Researcher: The flagellar protein FliT from Sporolactobacillus presents a long helical surface where greasy side chains lie among charged and polar ones. How does a minibinder cover the former while accommodating the latter?

The target sequence is MSVQQIYEVTLKLKQCAEQQLSNPSIEIVKNLKTQLDLRQRLIEGLTDNYSPEEKVLGKKIVELNKEINEIMTRGKQNLIEEMNNFRHQKKSLTQYRGYNNALLNQSGSFFDRHE

The 63-residue starting binder is DEFLDILEKAYSKALKAAKKSGDSSSKEYILILNLIMFLYVYEMNRAENERLDAEFEGEDDEQ

Computed backbone of the complex, before any changes:
Amino acid sequence: MSVQQIYEVTLKLKQCAEQQLSNPSIEIVKNLKTQLDLRQRLIEGLTDNYSPEEKVLGKKIVELNKEINEIMTRGKQNLIEEMNNFRHQKKSLTQYRGYNNALLNQSGSFFDRHE
Amino acid sequence: DEFLDILEKAYSKALKAAKKSGDSSSKEYILILNLIMFLYVYEMNRAENERLDAEFEGEDDEQ
């Protein structure tokens, strides 16, 4: 049953997206790609006539897709932030000032953010 | 598929270079490649979701 198979792959996609959010890796991205390729082939195999059970599964898929999109969007934002943090670290090393000034402005005293 | 192969090869080469040198430019390059590879699957997922939404949400709208 193609809708059932799409539902099962969608659950697996959620698992993989959660893993990528927690611990990003190229291997998890490759697994996401594999599952998305499978889901695309299953979607292309869909027919026009759905049973009541298939309609219920379809609505669950749509709801899961919203969750997955939120998880993957958060994962995207985390990777962008990591890249920006790396650029700030690189700038600090070359300029040697470190940015204790940002901490001073926040607190009004000499306080290293310790991180 | 061919696009991801190219990115994987570039990623492997950059990782090897970073291990040899510890160069911060190599580490930044690895982060950029990781982001690009993730963005690729991110957009695949969005395209598939649009197809699935059209398939199953549309049946709800008017009955």

Modeller: It lays its second helix along that surface, with its first helix touching one edge. All the structures and binding effects here are computed predictions rather than measurements.

Researcher: Does p.Tyr42Trp/p.Glu55Asp/p.Phe56Tyr damage the starting design's binding?

Modeller: It does; predicted binding suffers. Binder Tyr42 lies against target Met72, Thr73 and Lys76 and hydrogen-bonds to Thr73, whereas tryptophan keeps only Met72. The shorter Asp55 loses the hydrogen bond to target Tyr50, and Tyr56 gives up target Val3 and Tyr50. Any of these losses could be responsible.

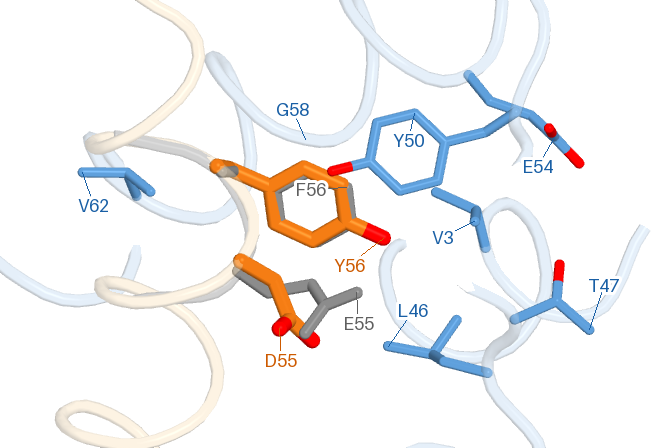
Binder p.Phe56Tyr and p.Glu55Asp near target Val3, Leu46 and Tyr50, with old side chains gray, new ones orange and target residues blue. In every panel, a dashed line is a polar contact in that particular model; the text counts only contacts that most of the models share.

Researcher: Rate p.Leu31Met: helps, hurts or neutral?

Modeller: It helps, by prediction. Leu31, on the binder's second helix, rests against target Glu82 and Phe86. Methionine keeps both and also reaches Met83, so its longer, flexible chain probably fits this largely nonpolar patch better. This mutant becomes the current lead.

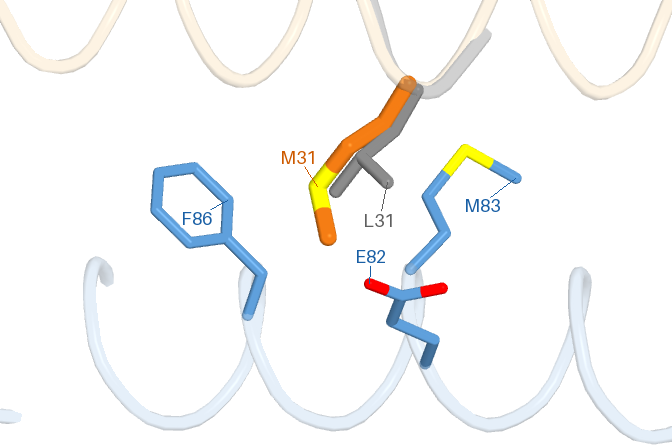
Binder p.Leu31Met beside target Glu82, Met83 and Phe86.

Researcher: Relative to the current lead, would p.Phe56Trp raise or lower binding?

Modeller: Neither; it would likely leave binding unchanged. At the end of the second helix, Phe56 meets target Val3, Tyr50 and Gly58. The larger indole adds Leu46 and Ile61, yet that extra coverage brings no clear benefit, and Phe56 stays.

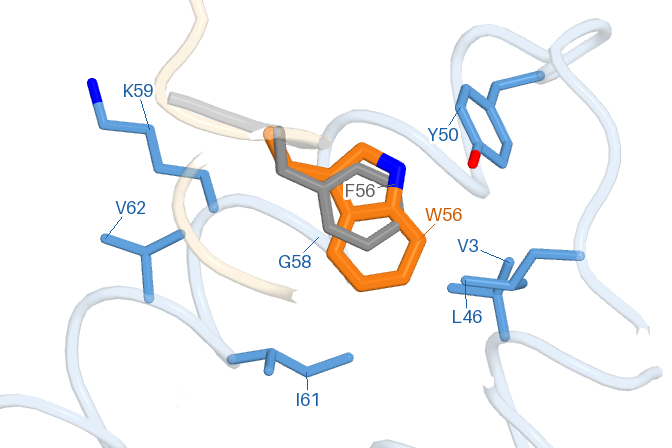
Binder p.Phe56Trp among target Val3, Leu46, Tyr50, Gly58 and Ile61.

Researcher: Would p.Glu48Gln be a gain or a loss?

Modeller: Neither one, as modelled. Binder Glu48 forms a salt bridge with target Arg39. Glutamine replaces it with hydrogen bonds to Arg39, Gln40 and the backbone of Leu36, which may compensate for the missing charge. The current lead keeps glutamate.

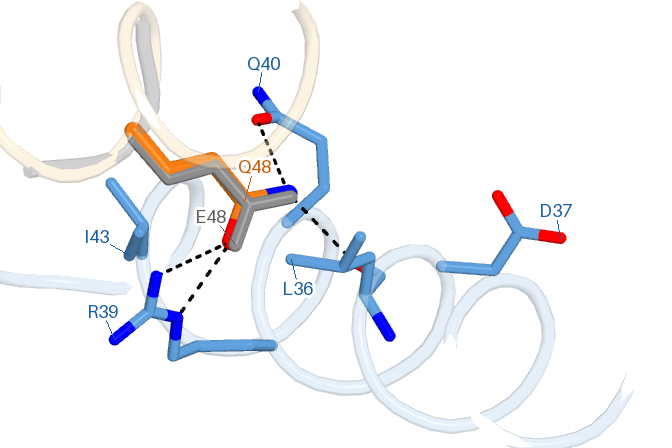
Binder p.Glu48Gln beside target Leu36, Arg39 and Gln40.

Researcher: Is the p.Phe38Tyr mutant a stronger binder than the current lead?

Modeller: No, it is predicted to be equivalent. Binder Phe38 nestles among target Gln20, Met72, Gly75, Lys76 and Leu79. Tyrosine preserves that arrangement and adds a hydrogen bond to the Met72 backbone, perhaps only repaying the cost of taking its hydroxyl out of water. It is not adopted.

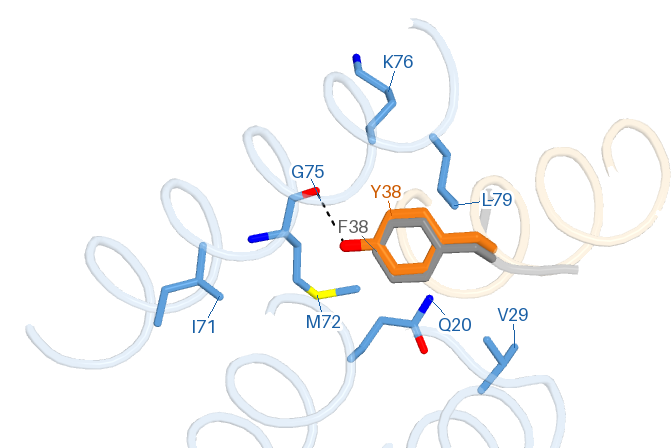
Binder p.Phe38Tyr among target Gln20, Met72, Gly75, Lys76 and Leu79.

Researcher: Which direction does affinity move with p.Glu55Ser?

Modeller: Nowhere; the computed affinity stays put. Binder Glu55 leans on target Tyr50 and hydrogen-bonds to it, while serine only grazes Tyr50 and Leu46. That bond therefore seems dispensable, though the current lead retains Glu55.

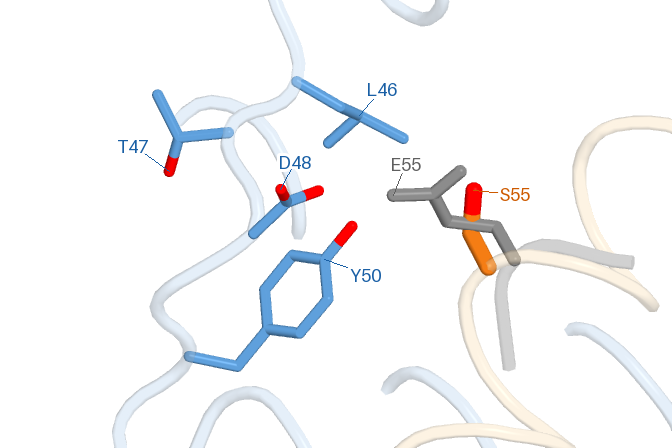
Binder p.Glu55Ser near target Leu46 and Tyr50.

Researcher: Assess whether p.Glu28Asp/p.Phe38Val/p.Glu59Arg harms binding.

Modeller: It does; modelled binding weakens. Of the target residues around the Phe38 ring, valine reaches only Leu79. Binder Asp28 keeps the salt bridge to target Lys90 but loses the one to Arg87, and loop position 59 has no lasting contact either way. The vacated ring site is a plausible cause, although this mutant cannot isolate it.

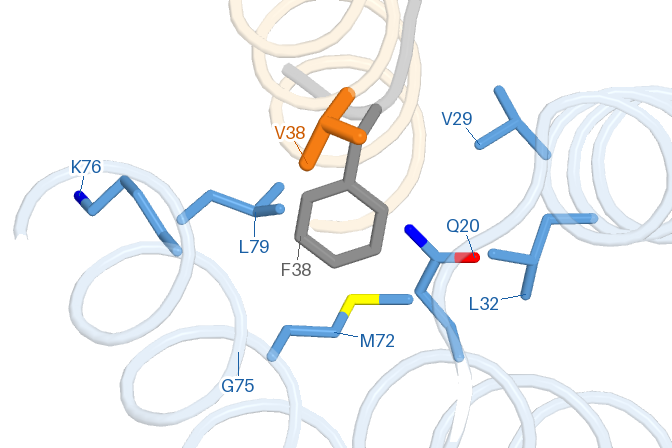
Binder p.Phe38Val with target Gln20, Met72, Lys76 and Leu79.

Researcher: How do you rate p.Phe38Tyr/p.Met44Tyr/p.Glu48Met?

Modeller: Neutral, in the predictions. Binder Tyr38 again bonds to the target's Met72 backbone. Tyr44 keeps methionine's contacts with target Lys33 and Leu36 and adds a hydrogen bond to Asp37, while Met48 gives up Ile43 and the Arg39 salt bridge. Gains and losses may cancel, and none of these substitutions is kept.

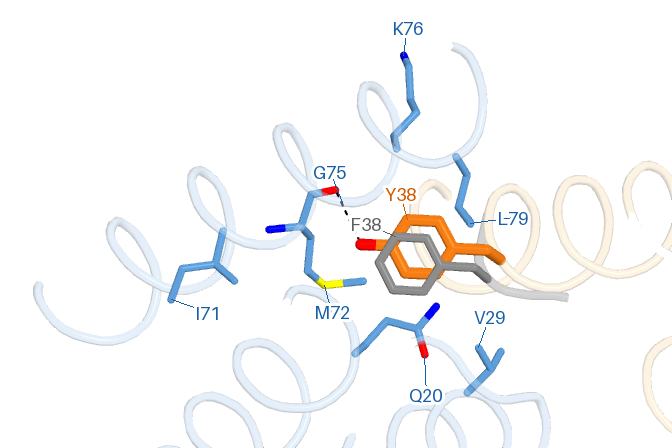
Binder p.Phe38Tyr with target Gln20, Met72, Lys76 and Leu79.

Researcher: Would p.Asn49Lys/p.Leu52Met/p.Glu59Lys be expected to raise or lower binding?

Modeller: Neither, most likely. Binder Lys49 trades asparagine's hydrogen bonds to target Arg39 and Asn65 for contact along Asn65, Lys66 and Asn69. Met52 holds target Arg39 and Ile43 but loses leucine's reach to Ile6 and Ile61, and binder Lys59 hardly meets the target. This stretch appears tolerant, and the current lead stands.

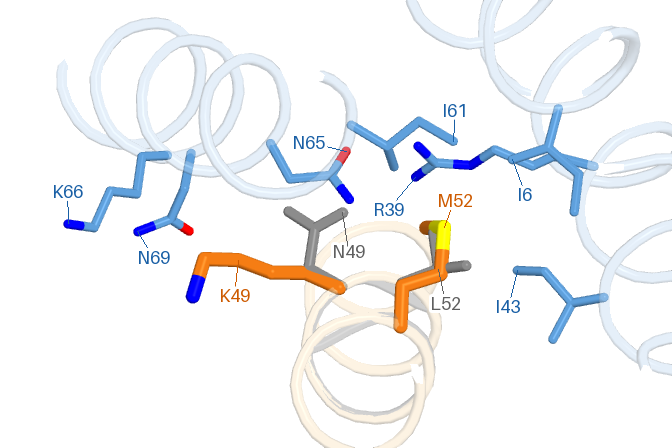
Binder p.Leu52Met and p.Asn49Lys near target Arg39, Ile43, Asn65 and Asn69.

Researcher: Is p.Glu28Gln/p.Tyr42Phe/p.Arg46Gln a gain or a loss?

Modeller: A predicted loss. Uncharged binder Gln28 still touches target Phe86 but cannot form salt bridges with Arg87 and Lys90. Phe42 lacks the hydroxyl that bonds to target Thr73 and Lys76. Binder Gln46 gains a hydrogen bond to target Asn69, apparently too little to offset the rest, but the blame cannot be divided.

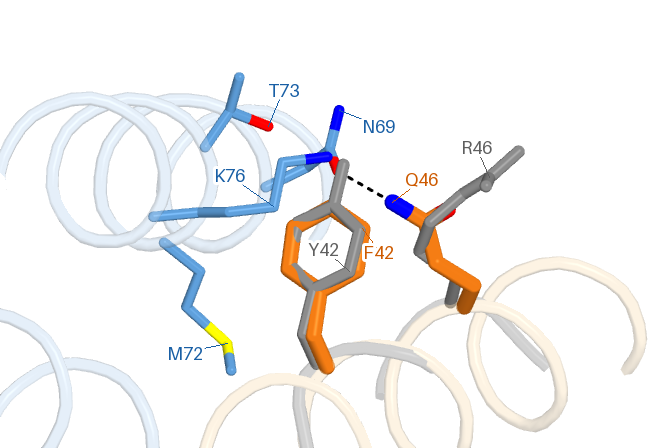
Binder p.Tyr42Phe and p.Arg46Gln near target Asn69, Met72, Thr73 and Lys76.

Researcher: Does p.Phe38Leu make a stronger binder than the current lead?

Modeller: No, a weaker one, by prediction. Leucine keeps target Gln20 and Lys76 but loses Met72, Gly75 and Leu79. Here position 38 changes alone. Since tyrosine is tolerated and valine appears in a weaker mutant, I infer that the site needs a broad, flat ring, and that greasiness alone is insufficient.

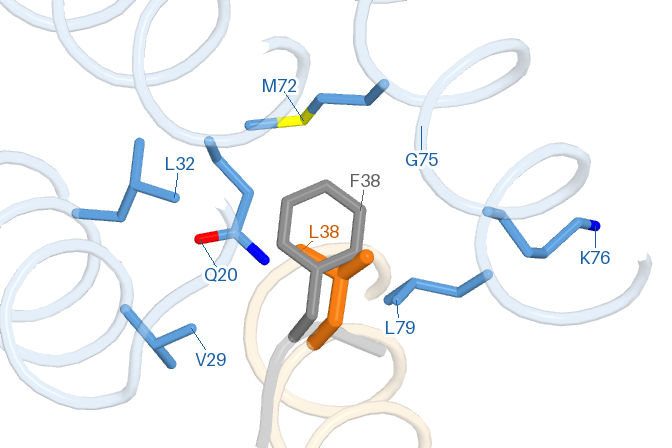
Binder p.Phe38Leu among target Gln20, Met72, Gly75, Lys76 and Leu79.

Researcher: Which way does affinity go with p.Met31His/p.Arg51Val/p.Leu52Phe?

Modeller: Downward, as computed. The more polar binder His31 loses target Met83, the contact methionine brings. Val51 touches target Ile43, as arginine does. Phe52 leaves target Arg39 and spreads onto Leu46, Gly58 and Val62, while the binder's Phe56 loses target Val3. Either a poorer fit at 31 or crowding near 52 could explain the result.

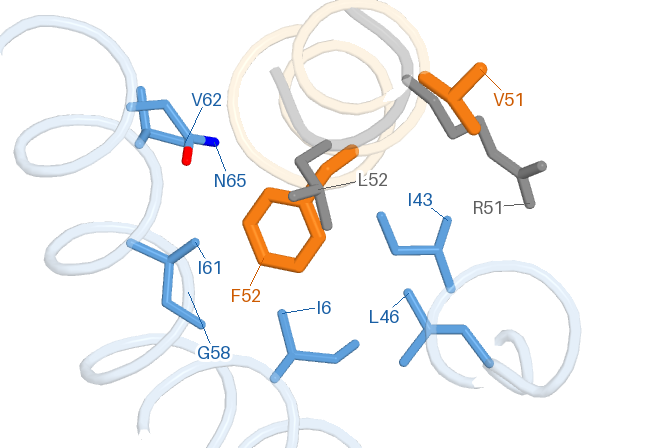
Binder p.Leu52Phe and p.Arg51Val near target Ile43, Leu46, Gly58 and Val62.

Researcher: Does p.Ser25Leu/p.Glu28Lys/p.Val41Ser damage binding?

Modeller: It does; binding is expected to suffer. Binder Val41 sits snugly against target Val29, Leu32, Lys33 and Leu36, which the small, polar serine merely brushes. Lys28 replaces glutamate's salt bridges with a positive charge near target Lys90, and Leu25 finds no stable partner. Lost packing and repulsion are both credible causes.

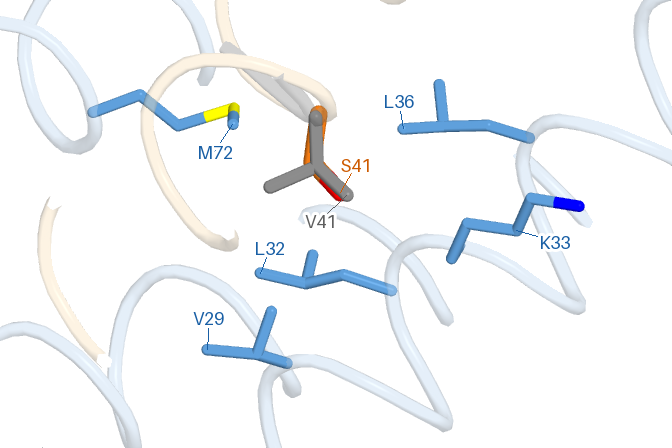
Binder p.Val41Ser facing target Val29, Leu32, Lys33 and Leu36.

Researcher: Rate p.Leu4Phe/p.Ile32Glu/p.Phe56Trp: helps, hurts or neutral?

Modeller: It helps predicted binding. On the binder's first helix, Phe4 adds target Val29 to leucine's contact with Lys33. Binder Ile32 only skims target Met83 and Arg87, whereas glutamate lies against the former and forms a salt bridge with the latter. Trp56 again adds target Leu46 and Ile61, but its neutrality alone points toward the other substitutions or the combination. All three enter the current lead.

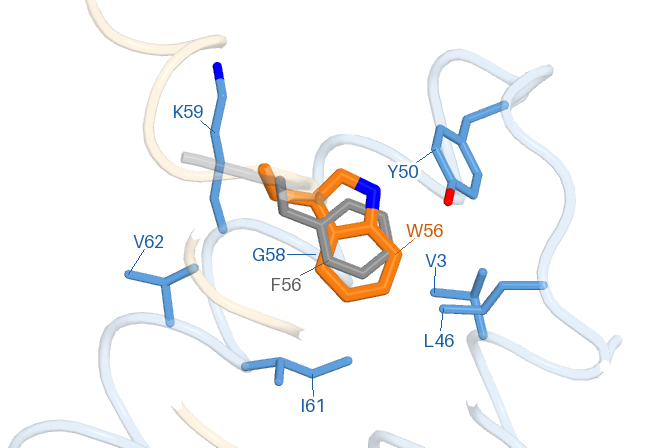
Binder p.Phe56Trp with target Val3, Leu46, Tyr50, Gly58 and Ile61.

Researcher: Relative to that lead, would p.Lys27Thr raise or lower binding?

Modeller: Neither; it would likely stay the same. Binder Lys27 and its threonine replacement both rest on target Phe86, suggesting that this contact needs neither a long chain nor a charge. Lysine stays.

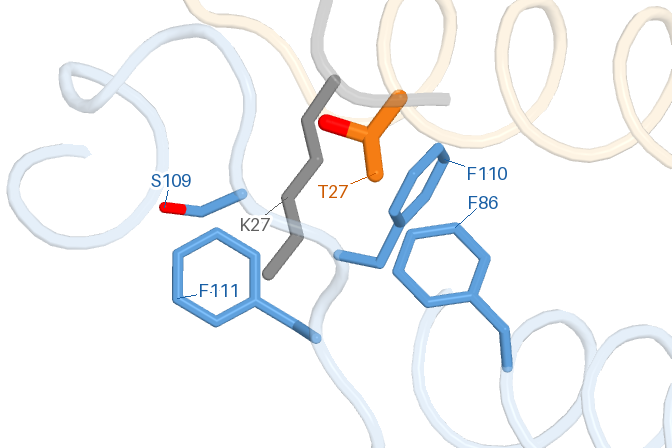
Binder p.Lys27Thr beside target Phe86.

Researcher: Would p.Asn49Gly be a gain or a loss?

Modeller: Neither one, in the model. Binder Asn49 hydrogen-bonds to target Arg39 and the Asn65 backbone. Glycine forfeits those bonds and scarcely reaches Asn65. Together with the earlier lysine mutant, this suggests they contribute little overall, perhaps because water can replace them. Asn49 remains.

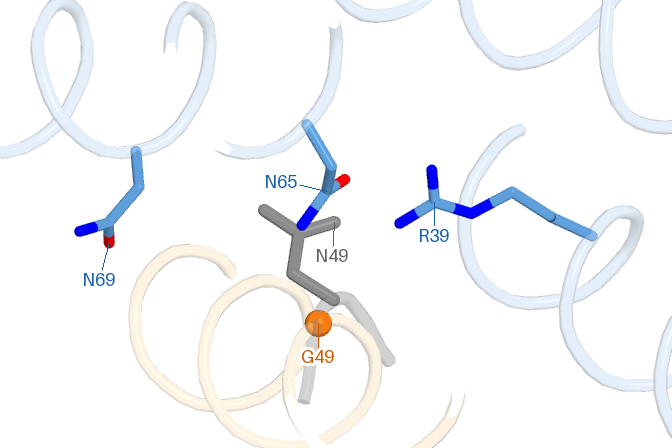
Binder p.Asn49Gly near target Arg39 and Asn65.

Researcher: Is p.Lys19Arg/p.Ser25Asp/p.Glu55Asp a stronger binder than the current lead?

Modeller: Yes, it is predicted to be stronger. Binder Ser25 has no regular partner, but aspartate forms a salt bridge with target Lys90. Position 19 makes no lasting target contact with either side chain. Asp55 preserves glutamate's packing and hydrogen bond with target Tyr50, unlike in the first mutant, where its neighbour is Tyr56. The new salt bridge is the likeliest contributor, though it is not isolated. This becomes the current lead.

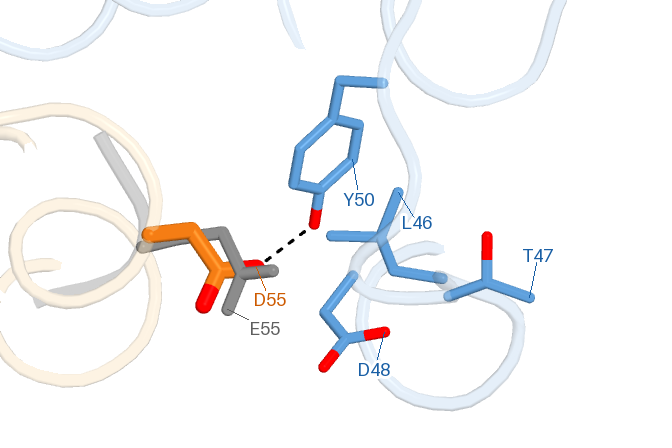
Binder p.Glu55Asp near target Leu46 and Tyr50.

Researcher: Which direction does affinity move with p.Phe4Ala?

Modeller: Downward, by prediction. Alanine still touches target Lys33 but no longer reaches Val29, and binder Met44 loses contact with target Asp37. A bulky side chain at position 4 probably helps cover this nonpolar edge, so phenylalanine stays.

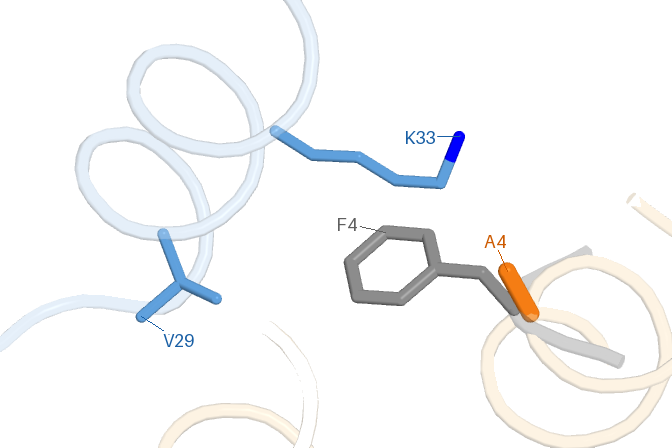
Binder p.Phe4Ala beside target Val29 and Lys33.

Researcher: Which design comes out best overall?

Modeller: The current lead, carrying p.Leu4Phe/p.Lys19Arg/p.Ser25Asp/p.Leu31Met/p.Ile32Glu/p.Glu55Asp/p.Phe56Trp. It is predicted to bind far better than the starting design, with a confidently modelled interface.

Its sequence is DEFFDILEKAYSKALKAARKSGDSDSKEYIMELNLIMFLYVYEMNRAENERLDADWEGEDDEQ

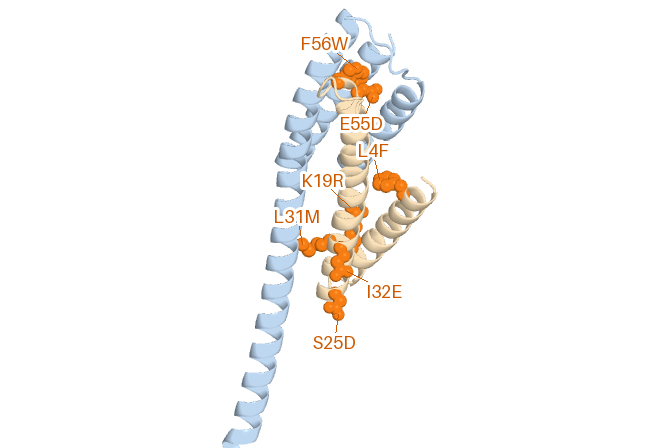
The whole final complex, with the target pale blue, the binder pale orange and side chains that differ from the start as orange spheres.

Researcher: So what does this target want from a binder?

Modeller: The predictions favor a nonpolar core along the binder's second helix, with an aromatic ring at 38 against target Met72, Gly75 and Leu79, and methionine at 31 reaching target Met83 and Phe86. They also favor a large hydrophobic side chain at binder position 4, over target Val29.

On evidence from combined substitutions only, they favor keeping binder Val41 against target Val29, Leu32 and Leu36, and binder Tyr42 bonded to target Thr73. The same caution applies to acidic side chains at binder positions 25, 28 and 32, facing target Arg87 and Lys90.

Binder positions 27, 48, 49 and 55 appear forgiving, and either phenylalanine or tryptophan suits 56. The changes to avoid are shrinking the rings at 4 or 38 and, less certainly, putting a small polar residue at 41 or a positive charge beside the target's Arg87 and Lys90.